# Fitting a nanobody to an archaeal SH3 domain-containing protein

A lysine stands on the last strand of the target, an SH3 domain-containing protein from Archaea. Its long, positively charged side chain is distinctive in a site made largely of hydrophobic and acidic residues.

Target sequence: MVPLQQVDSGTMALVVAGYEAQYPDPLTMNSGGALKIVKRRNEEWPGWVFCESQSGKRGWVPEKSIKIDGETAVAQQNYVAREVTVMEGEIVRIESVESGWAWVTNMTDATGWVPLKNLKIVE

Starting nanobody: EVQLVESGGGLVQPGGSLTLSCAASGFTFSASFMAWYRQAPGKKRELVAGIAINGRTMYDDSVKGRFTISRDNAKNSVYLQMNSLRAEDTAVYYCARAAPVDDYTARLVWGQGTLVTVSS

The two are predicted to dock like this:
Amino acid sequence: MVPLQQVDSGTMALVVAGYEAQYPDPLTMNSGGALKIVKRRNEEWPGWVFCESQSGKRGWVPEKSIKIDGETAVAQQNYVAREVTVMEGEIVRIESVESGWAWVTNMTDATGWVPLKNLKIVE
Amino acid sequence: EVQLVESGGGLVQPGGSLTLSCAASGFTFSASFMAWYRQAPGKKRELVAGIAINGRTMYDDSVKGRFTISRDNAKNSVYLQMNSLRAEDTAVYYCARAAPVDDYTARLVWGQGTLVTVSS
Repeated sequence: MVPLQQVDSGTMALVVAGYEAQYPDPLTMNSGGALKIVKRRNEEWPGWVFCESQSGKRGWVPEKSIKIDGETAVAQQNYVAREVTVMEGEIVRIESVESGWAWVTNMTDATGWVPLKNLKIVE
Repeated sequence: EVQLVESGGGLVQPGGSLTLSCAASGFTFSASFMAWYRQAPGKKRELVAGIAINGRTMYDDSVKGRFTISRDNAKNSVYLQMNSLRAEDTAVYYCARAAPVDDYTARLVWGQGTLVTVSS
């Protein structure tokens, strides 16, 4: 399990193993929007819930970002389930961390999620 | 032992140009992310530009379009071409390399720096 860390926005991280983005058409949600819960648990990534938006797109969302009521949920914030591709030896700028993933800006100015295990925080 | 030796700093007029160089030794240069940082008086040391092993570059917004980072793996060197210099670019410029420390962290290793003064 990747340790939970508090990381200051703008912290640099070195990519030590490449990651290829998996969701080319990501789920998007706006605060107050309705979601359906597809899968409540992710064994590899605790704290993520697999949901379906009203547009029919599916993706992993942070459990903290939704209020669950049975088989549905209400989004508590704006969010997009976009991932970004990074290559070993690159640097990213971390903006936030959630349940083992970092929201980063990569070297082509694209933004999205990358697993923390693929990164080493530059202190 | 890792060594990073910066050169090329000096006094330059606003609007002028300088090229900084950094000669590196003591590590596998071609497998390392390299960067330039700068520290102005009374400020934190801040990233200016970085260059990955695949040649991709990144820049602080304040220098985009004016500065160009490059590397020459055959000479174990990294460069910073600085054009259209402004007074706010006055700082000590440091060559840097990110070095892994443990499973979760890396640490920057810097040279001794080279002073750039932009003044009329």

All structures and outcomes here are computed, with each verdict resting on how a structure prediction model scores the interface and not on an experiment. Each variant is made from, and compared with, the best design so far, called the template. Target residues are marked as such, and all others belong to the nanobody.

## Y104A

What happens when Y104, in the CDR3 loop, is cut back to alanine?

Prediction: Y104A is inferior by the score. The tyrosine rests against target P3, and its backbone hydrogen-bonds to that of target I121. Alanine could make the same backbone bond, yet the variant cannot be placed reliably, so the ring may help hold the loop in position.

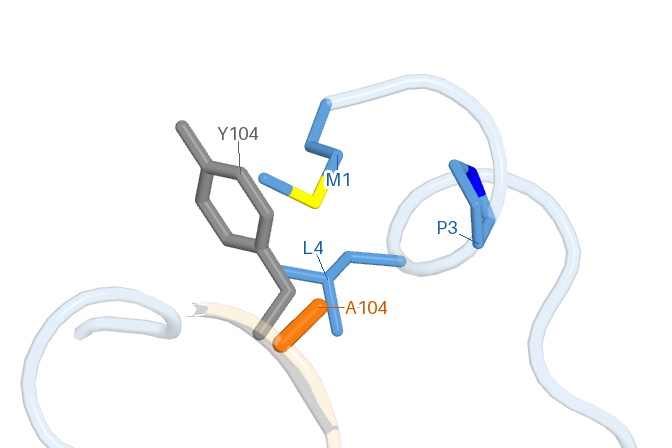
Y104A beside target M1, P3 and L4, with the old side chain gray, the new one orange and target residues blue. In every panel, a dashed line is a polar contact in that particular model; the text counts only contacts that most of the models share.

## D102W

How does tryptophan fare in place of D102 in CDR3?

Prediction: With D102W, predicted affinity falls. D102 makes a backbone hydrogen bond to target K120, whereas the variant has no dependable binding geometry. A bulky ring may be hard to accommodate where the loop had a small polar residue.

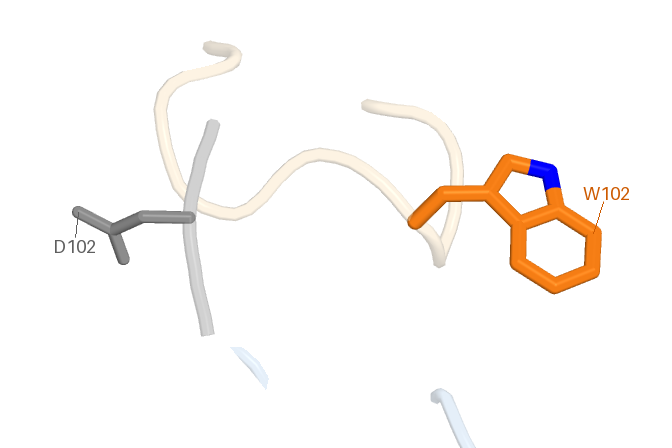
D102W laid onto the template's pose, with no target residue near enough to draw.

## R56Q

What if R56 in CDR2 becomes a neutral glutamine?

Prediction: R56Q is predicted to diminish binding. The arginine forms a salt bridge with target E90 and lies against target T108. Glutamine is shorter and cannot pair charges, which may be why the variant's position on the target is uncertain.

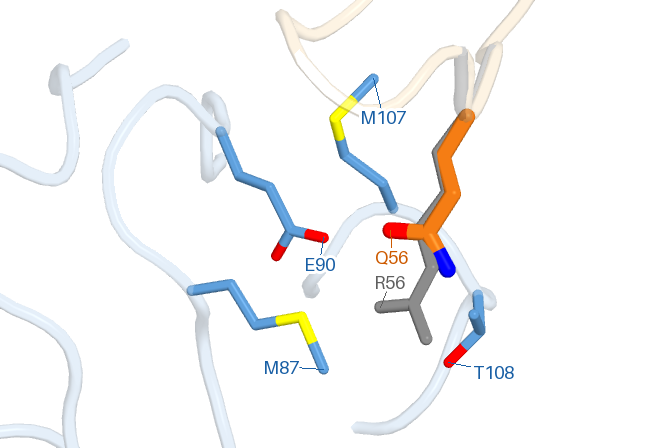
R56Q laid onto the template's pose, with target M87, E90, M107 and T108.

## D102Y

What does tyrosine do at position 102 of CDR3?

Prediction: D102Y is predicted to be harmful. No trustworthy complex emerges, so the fate of the backbone bond to target K120 is unknown. Tyrosine and tryptophan fare alike, suggesting that large aromatic side chains suit this spot poorly.

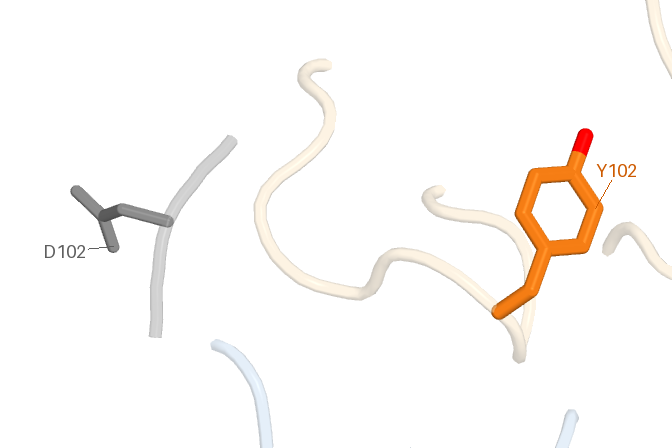
D102Y overlaid on the template's pose, with no target residue within drawing range.

## F33I, R56K and L108M

What comes of combining F33I in CDR1, R56K in CDR2 and L108M in CDR3?

Prediction: With these mutations together, predicted affinity decreases. In the template, F33 meets target I91 and M107, R56 pairs with target E90, and L108 touches target V122. Each replacement keeps its general chemistry but changes shape, and the variant finds no convincing placement. The loss cannot be assigned to any one mutation.

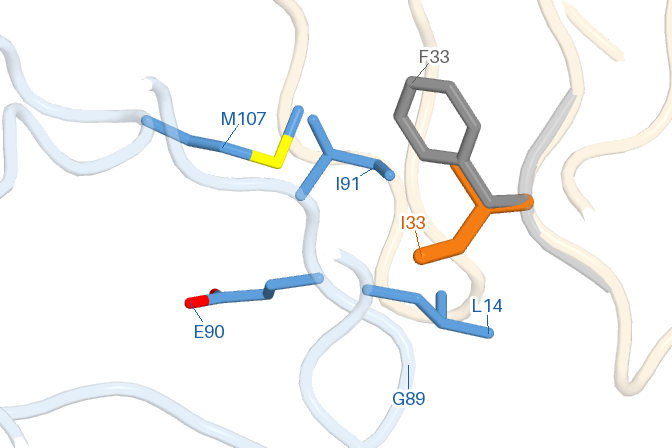
F33I laid onto the template's pose, with target L14, G89, E90, I91 and M107.

## G50I

What if G50 in CDR2 gains an isoleucine side chain?

Prediction: Predicted affinity falls with G50I, and the starting design remains the template. The glycine only grazes target M107, and the variant cannot be docked with confidence. A branched side chain may crowd either the target or neighbouring nanobody residues.

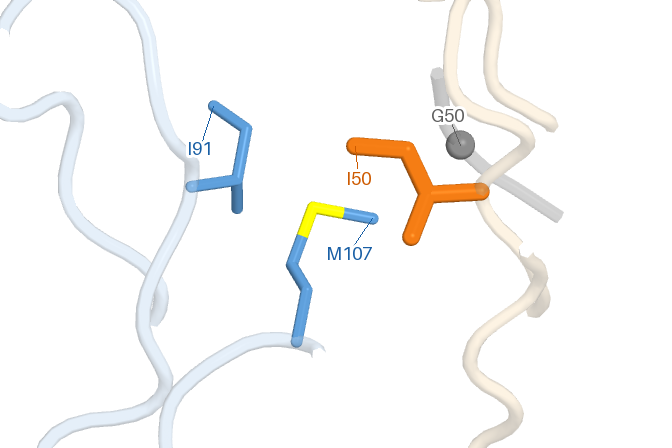
G50I with target I91 and M107.

## P100E

How does the design respond to glutamate in place of P100 in CDR3?

Prediction: P100E is predicted to boost binding and joins the template. Proline simply lies against target K120. Glutamate keeps that contact, adds a salt bridge to the lysine and also reaches target V16. The charge pairing plausibly explains the gain, which comes even though Y104 loses its contact with target P3.

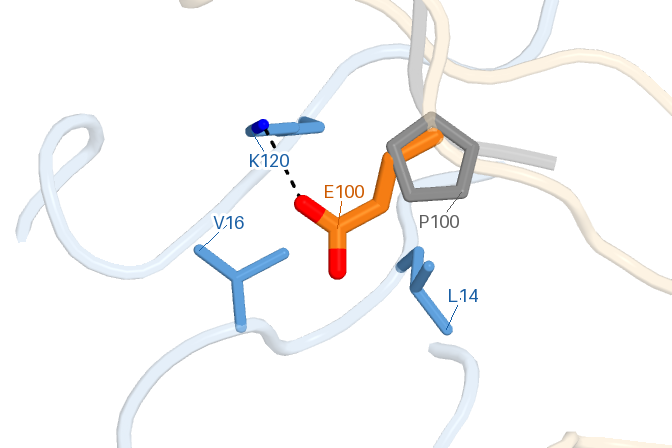
P100E with target L14, V16 and K120.

## F29S

What follows when F29 in CDR1 becomes a small, polar serine?

Prediction: F29S is superior by the score and is carried forward. Neither side chain makes lasting contact with the target, so the contacts do not explain the gain. An indirect effect on the shape of CDR1 is possible.

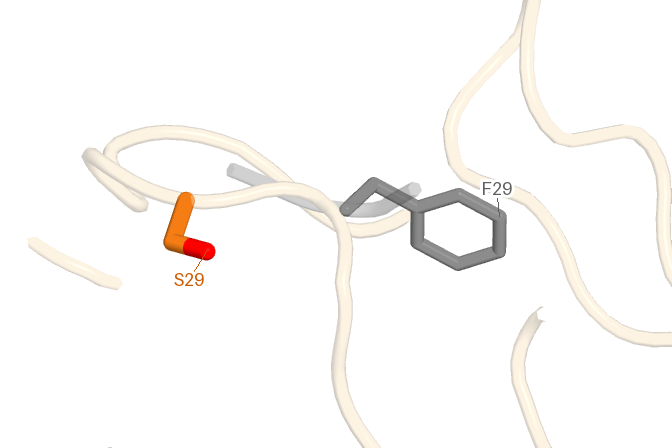
F29S with the old binder laid onto the new pose, and no target residue close enough to draw.

## N54D

What if N54 in CDR2 is exchanged for its acidic counterpart, aspartate?

Prediction: With N54D, predicted affinity falls steeply. The asparagine brushes target M87 and E90, while aspartate brushes only the methionine. A52 also loses touch with target E90, and R56 with target T108. A likely reading is that a negative charge near the target's glutamate pushes CDR2 away.

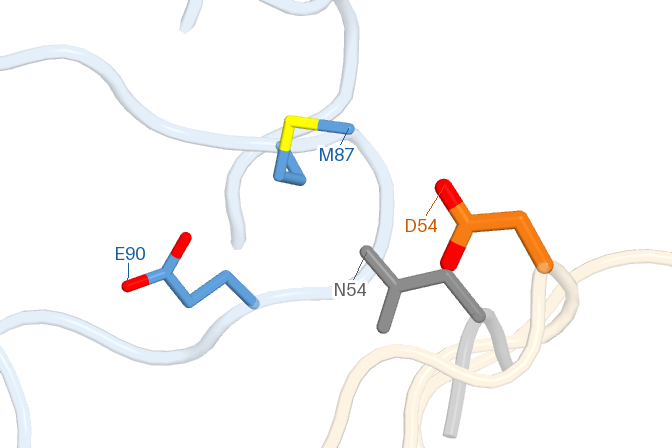
N54D with target M87 and E90.

## M58V, T105R and A106V

How do M58V in CDR2 and T105R and A106V in CDR3 fare together?

Prediction: Predicted affinity rises, and all three mutations enter the template. Residue 58 moves from target M107 to target M87 and E88. R105 forms a salt bridge with target E123, which threonine merely touched. V106 keeps the contact with target L14 and the backbone bonds to target I121 and E123, and its larger side chain adds packing against target K120 and V122.

The nanobody also shifts. F33 trades target I91 and M107 for target E88 and G89, framework Y37 gains a hydrogen bond to the backbone of target G89, and A52 leaves target E90. A snugger fit may underlie the gain, but no single mutation can claim it.

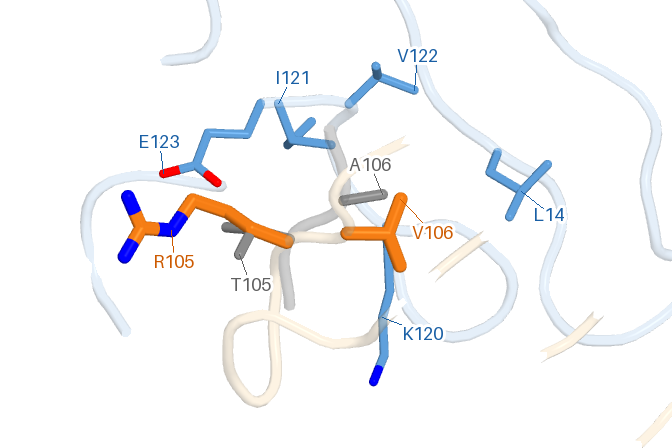
A106V and T105R with target L14, K120, I121, V122 and E123.

## R105D

What does reversing the charge at position 105 of CDR3 do?

Prediction: R105D is predicted to be very harmful. The arginine pairs with target E123, and with aspartate there the model settles on no reliable complex. Repulsion between the acidic side chains probably disturbs this stretch of CDR3, which runs along the target's last strand.

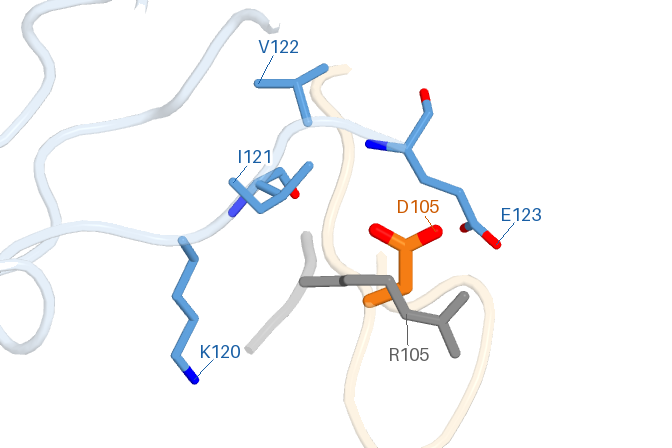
R105D laid onto the template's pose, with target K120, I121, V122 and E123.

## A52T

What if A52 in CDR2 grows into a threonine?

Prediction: A52T leaves predicted affinity about the same and is not kept. In the template's pose, alanine has no persistent contact with the target, and threonine only skims target E88. There appears to be room for the larger side chain but little for it to hold.

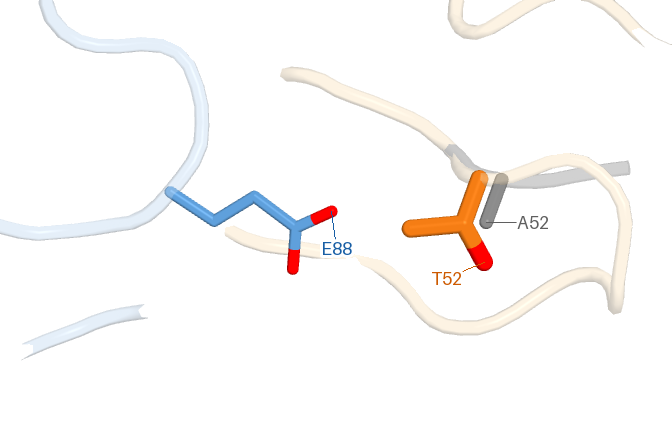
A52T with target E88.

## D102N

How does a neutral asparagine compare with D102 in CDR3?

Prediction: D102N is predicted to be harmless but no improvement, so D102 stays. The backbone bond to target K120 gives way to a glancing contact. Set beside the tryptophan and tyrosine variants, this suggests that a compact polar side chain matters more here than a negative charge.

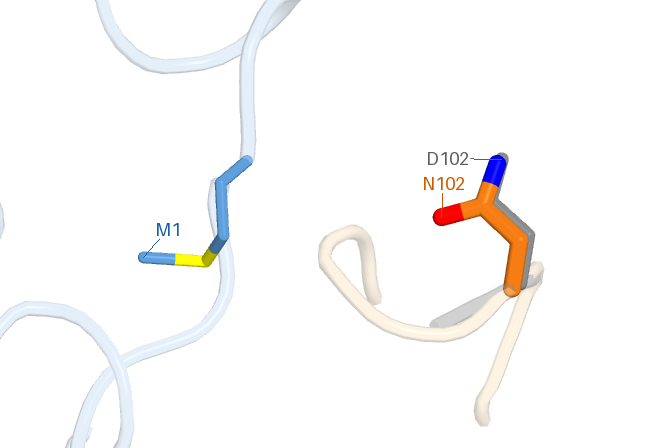
D102N with target M1.

## L108W

What happens when L108 in CDR3 is enlarged to tryptophan?

Prediction: L108W is far inferior by the score. Both side chains sit against target I91 and V122, but with tryptophan the nanobody moves. F33 loses target E88, and Y37 loses both its bond to target G89 and its packing against target I91. The larger ring seems to keep its own contacts at the expense of others.

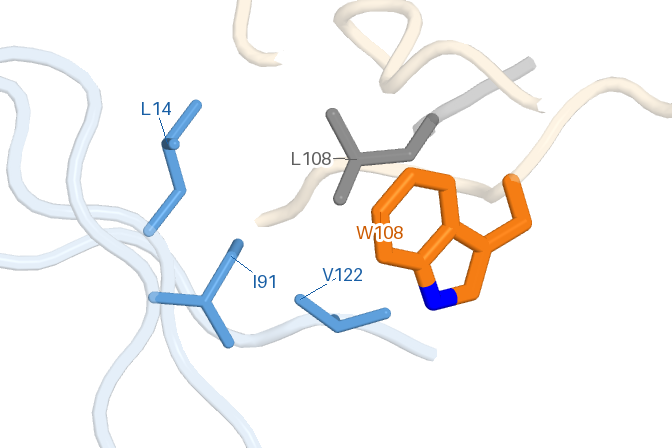
L108W with target L14, I91 and V122.

## R105T

What if R105 in CDR3 returns to the original threonine?

Prediction: Predicted affinity holds roughly steady with R105T, and the template keeps arginine. The salt bridge to target E123 disappears, threonine lightly touches target K120 and I121, and V58 loses target E88. The bridge therefore looks dispensable, and the harm from aspartate more likely comes from its negative charge.

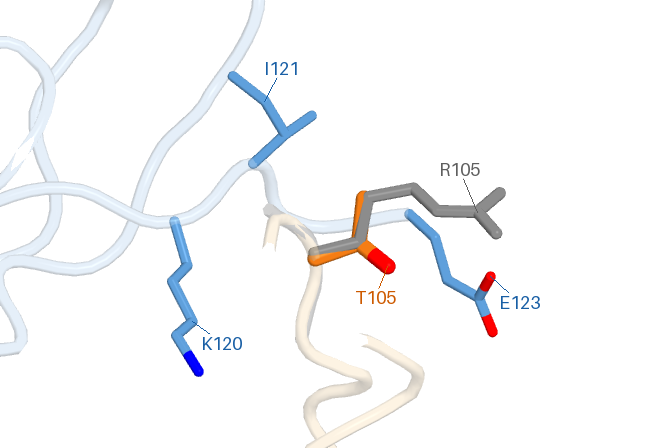
R105T with target K120, I121 and E123.

## V58M, D103P and V106A

What results from the reversions V58M in CDR2 and V106A in CDR3, together with D103P in CDR3?

Prediction: Predicted affinity decreases sharply with this combination. M58 returns to target M107, and A106 keeps its backbone bonds but lets go of target K120 and V122. Residue 103 hardly meets target K120 in either form.

The earlier shift reverses: F33 goes back to target I91 and M107, A52 regains target E90, and Y37 loses its bond to target G89. This suggests that one or both valines support the newer pose, although the rigid proline may do harm of its own.

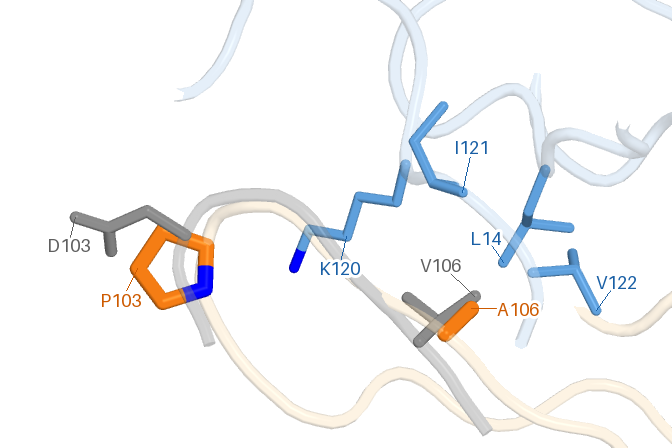
V106A and D103P with target L14, K120, I121 and V122.

## Y104S, R105E and R107A

How does CDR3 respond to Y104S, R105E and R107A at once?

Prediction: Together they are predicted to diminish binding greatly. In the template, Y104 leans on target L4 and pairs backbones with target I121, while both arginines form salt bridges with target E123. The variant has no credible placement. Losing the ring and putting an acid at 105 each echo earlier losses, but the separate effects, including that of R107A, are unresolved.

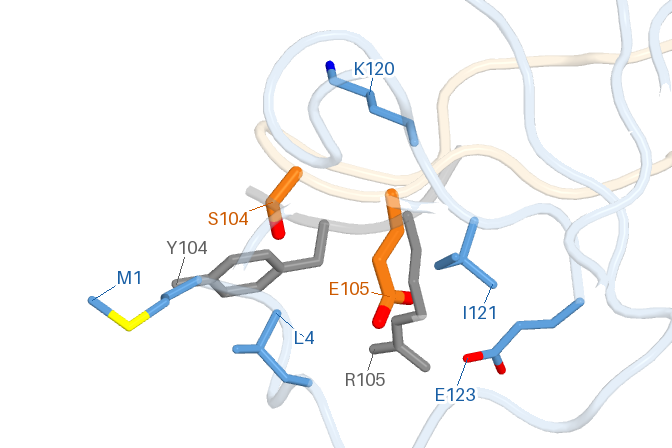
Y104S and R105E with target M1, L4, K120, I121 and E123.

## V58Y

What does tyrosine do in place of V58 in CDR2?

Prediction: With V58Y, predicted affinity falls a long way. Valine nestles against target M87 and E88, whereas tyrosine holds no stable contact, and R56 loses its salt bridge, which in this template is with target E88. The ring is probably too large for the space that valine fills.

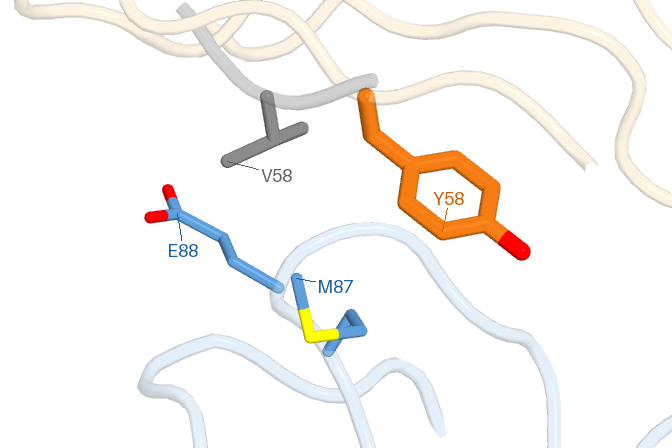
V58Y with target M87 and E88.

## Which design comes out best?

The best design carries F29S, M58V, P100E, T105R and A106V. It is far superior to the start by the score, and its predicted interface is moderately confident. Whether it really binds is unknown.

Final sequence: EVQLVESGGGLVQPGGSLTLSCAASGFTSSASFMAWYRQAPGKKRELVAGIAINGRTVYDDSVKGRFTISRDNAKNSVYLQMNSLRAEDTAVYYCARAAEVDDYRVRLVWGQGTLVTVSS

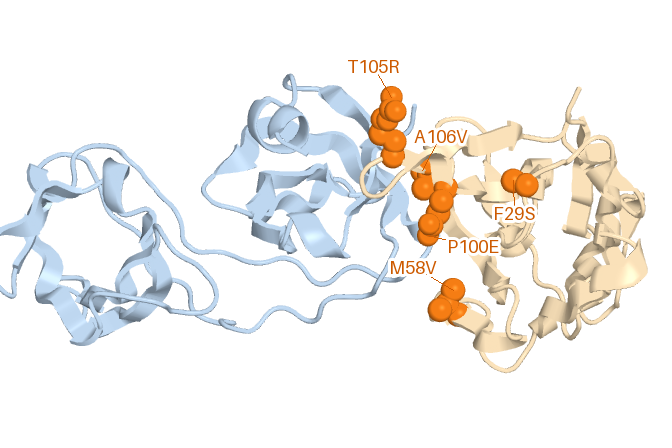
The whole final complex, with the target pale blue, the nanobody pale orange and the side chains that differ from the start as orange spheres.

## What does this target want from a binder?

The predictions favor a CDR3 that pairs its backbone with target I121 and E123 through positions 104 and 106. Around that pairing they favor glutamate at 100 facing target K120, tyrosine at 104, a compact polar residue at 102 and leucine at 108 against target I91 and V122. Position 105 accepts arginine or threonine.

In the preferred pose, F33, R56 and V58 work with framework Y37 and L47 to cover the target from M87 to I91. Arginine is favored at 56, where it meets a target glutamate. Valines at 58 and 106 are favored too, though only in combined mutations, as is serine at 29 for reasons the contacts leave open.

The predictions argue against acids at 54 and 105, near the target's own glutamates, against isoleucine at 50, and against large aromatic side chains at 58, 102 and 108.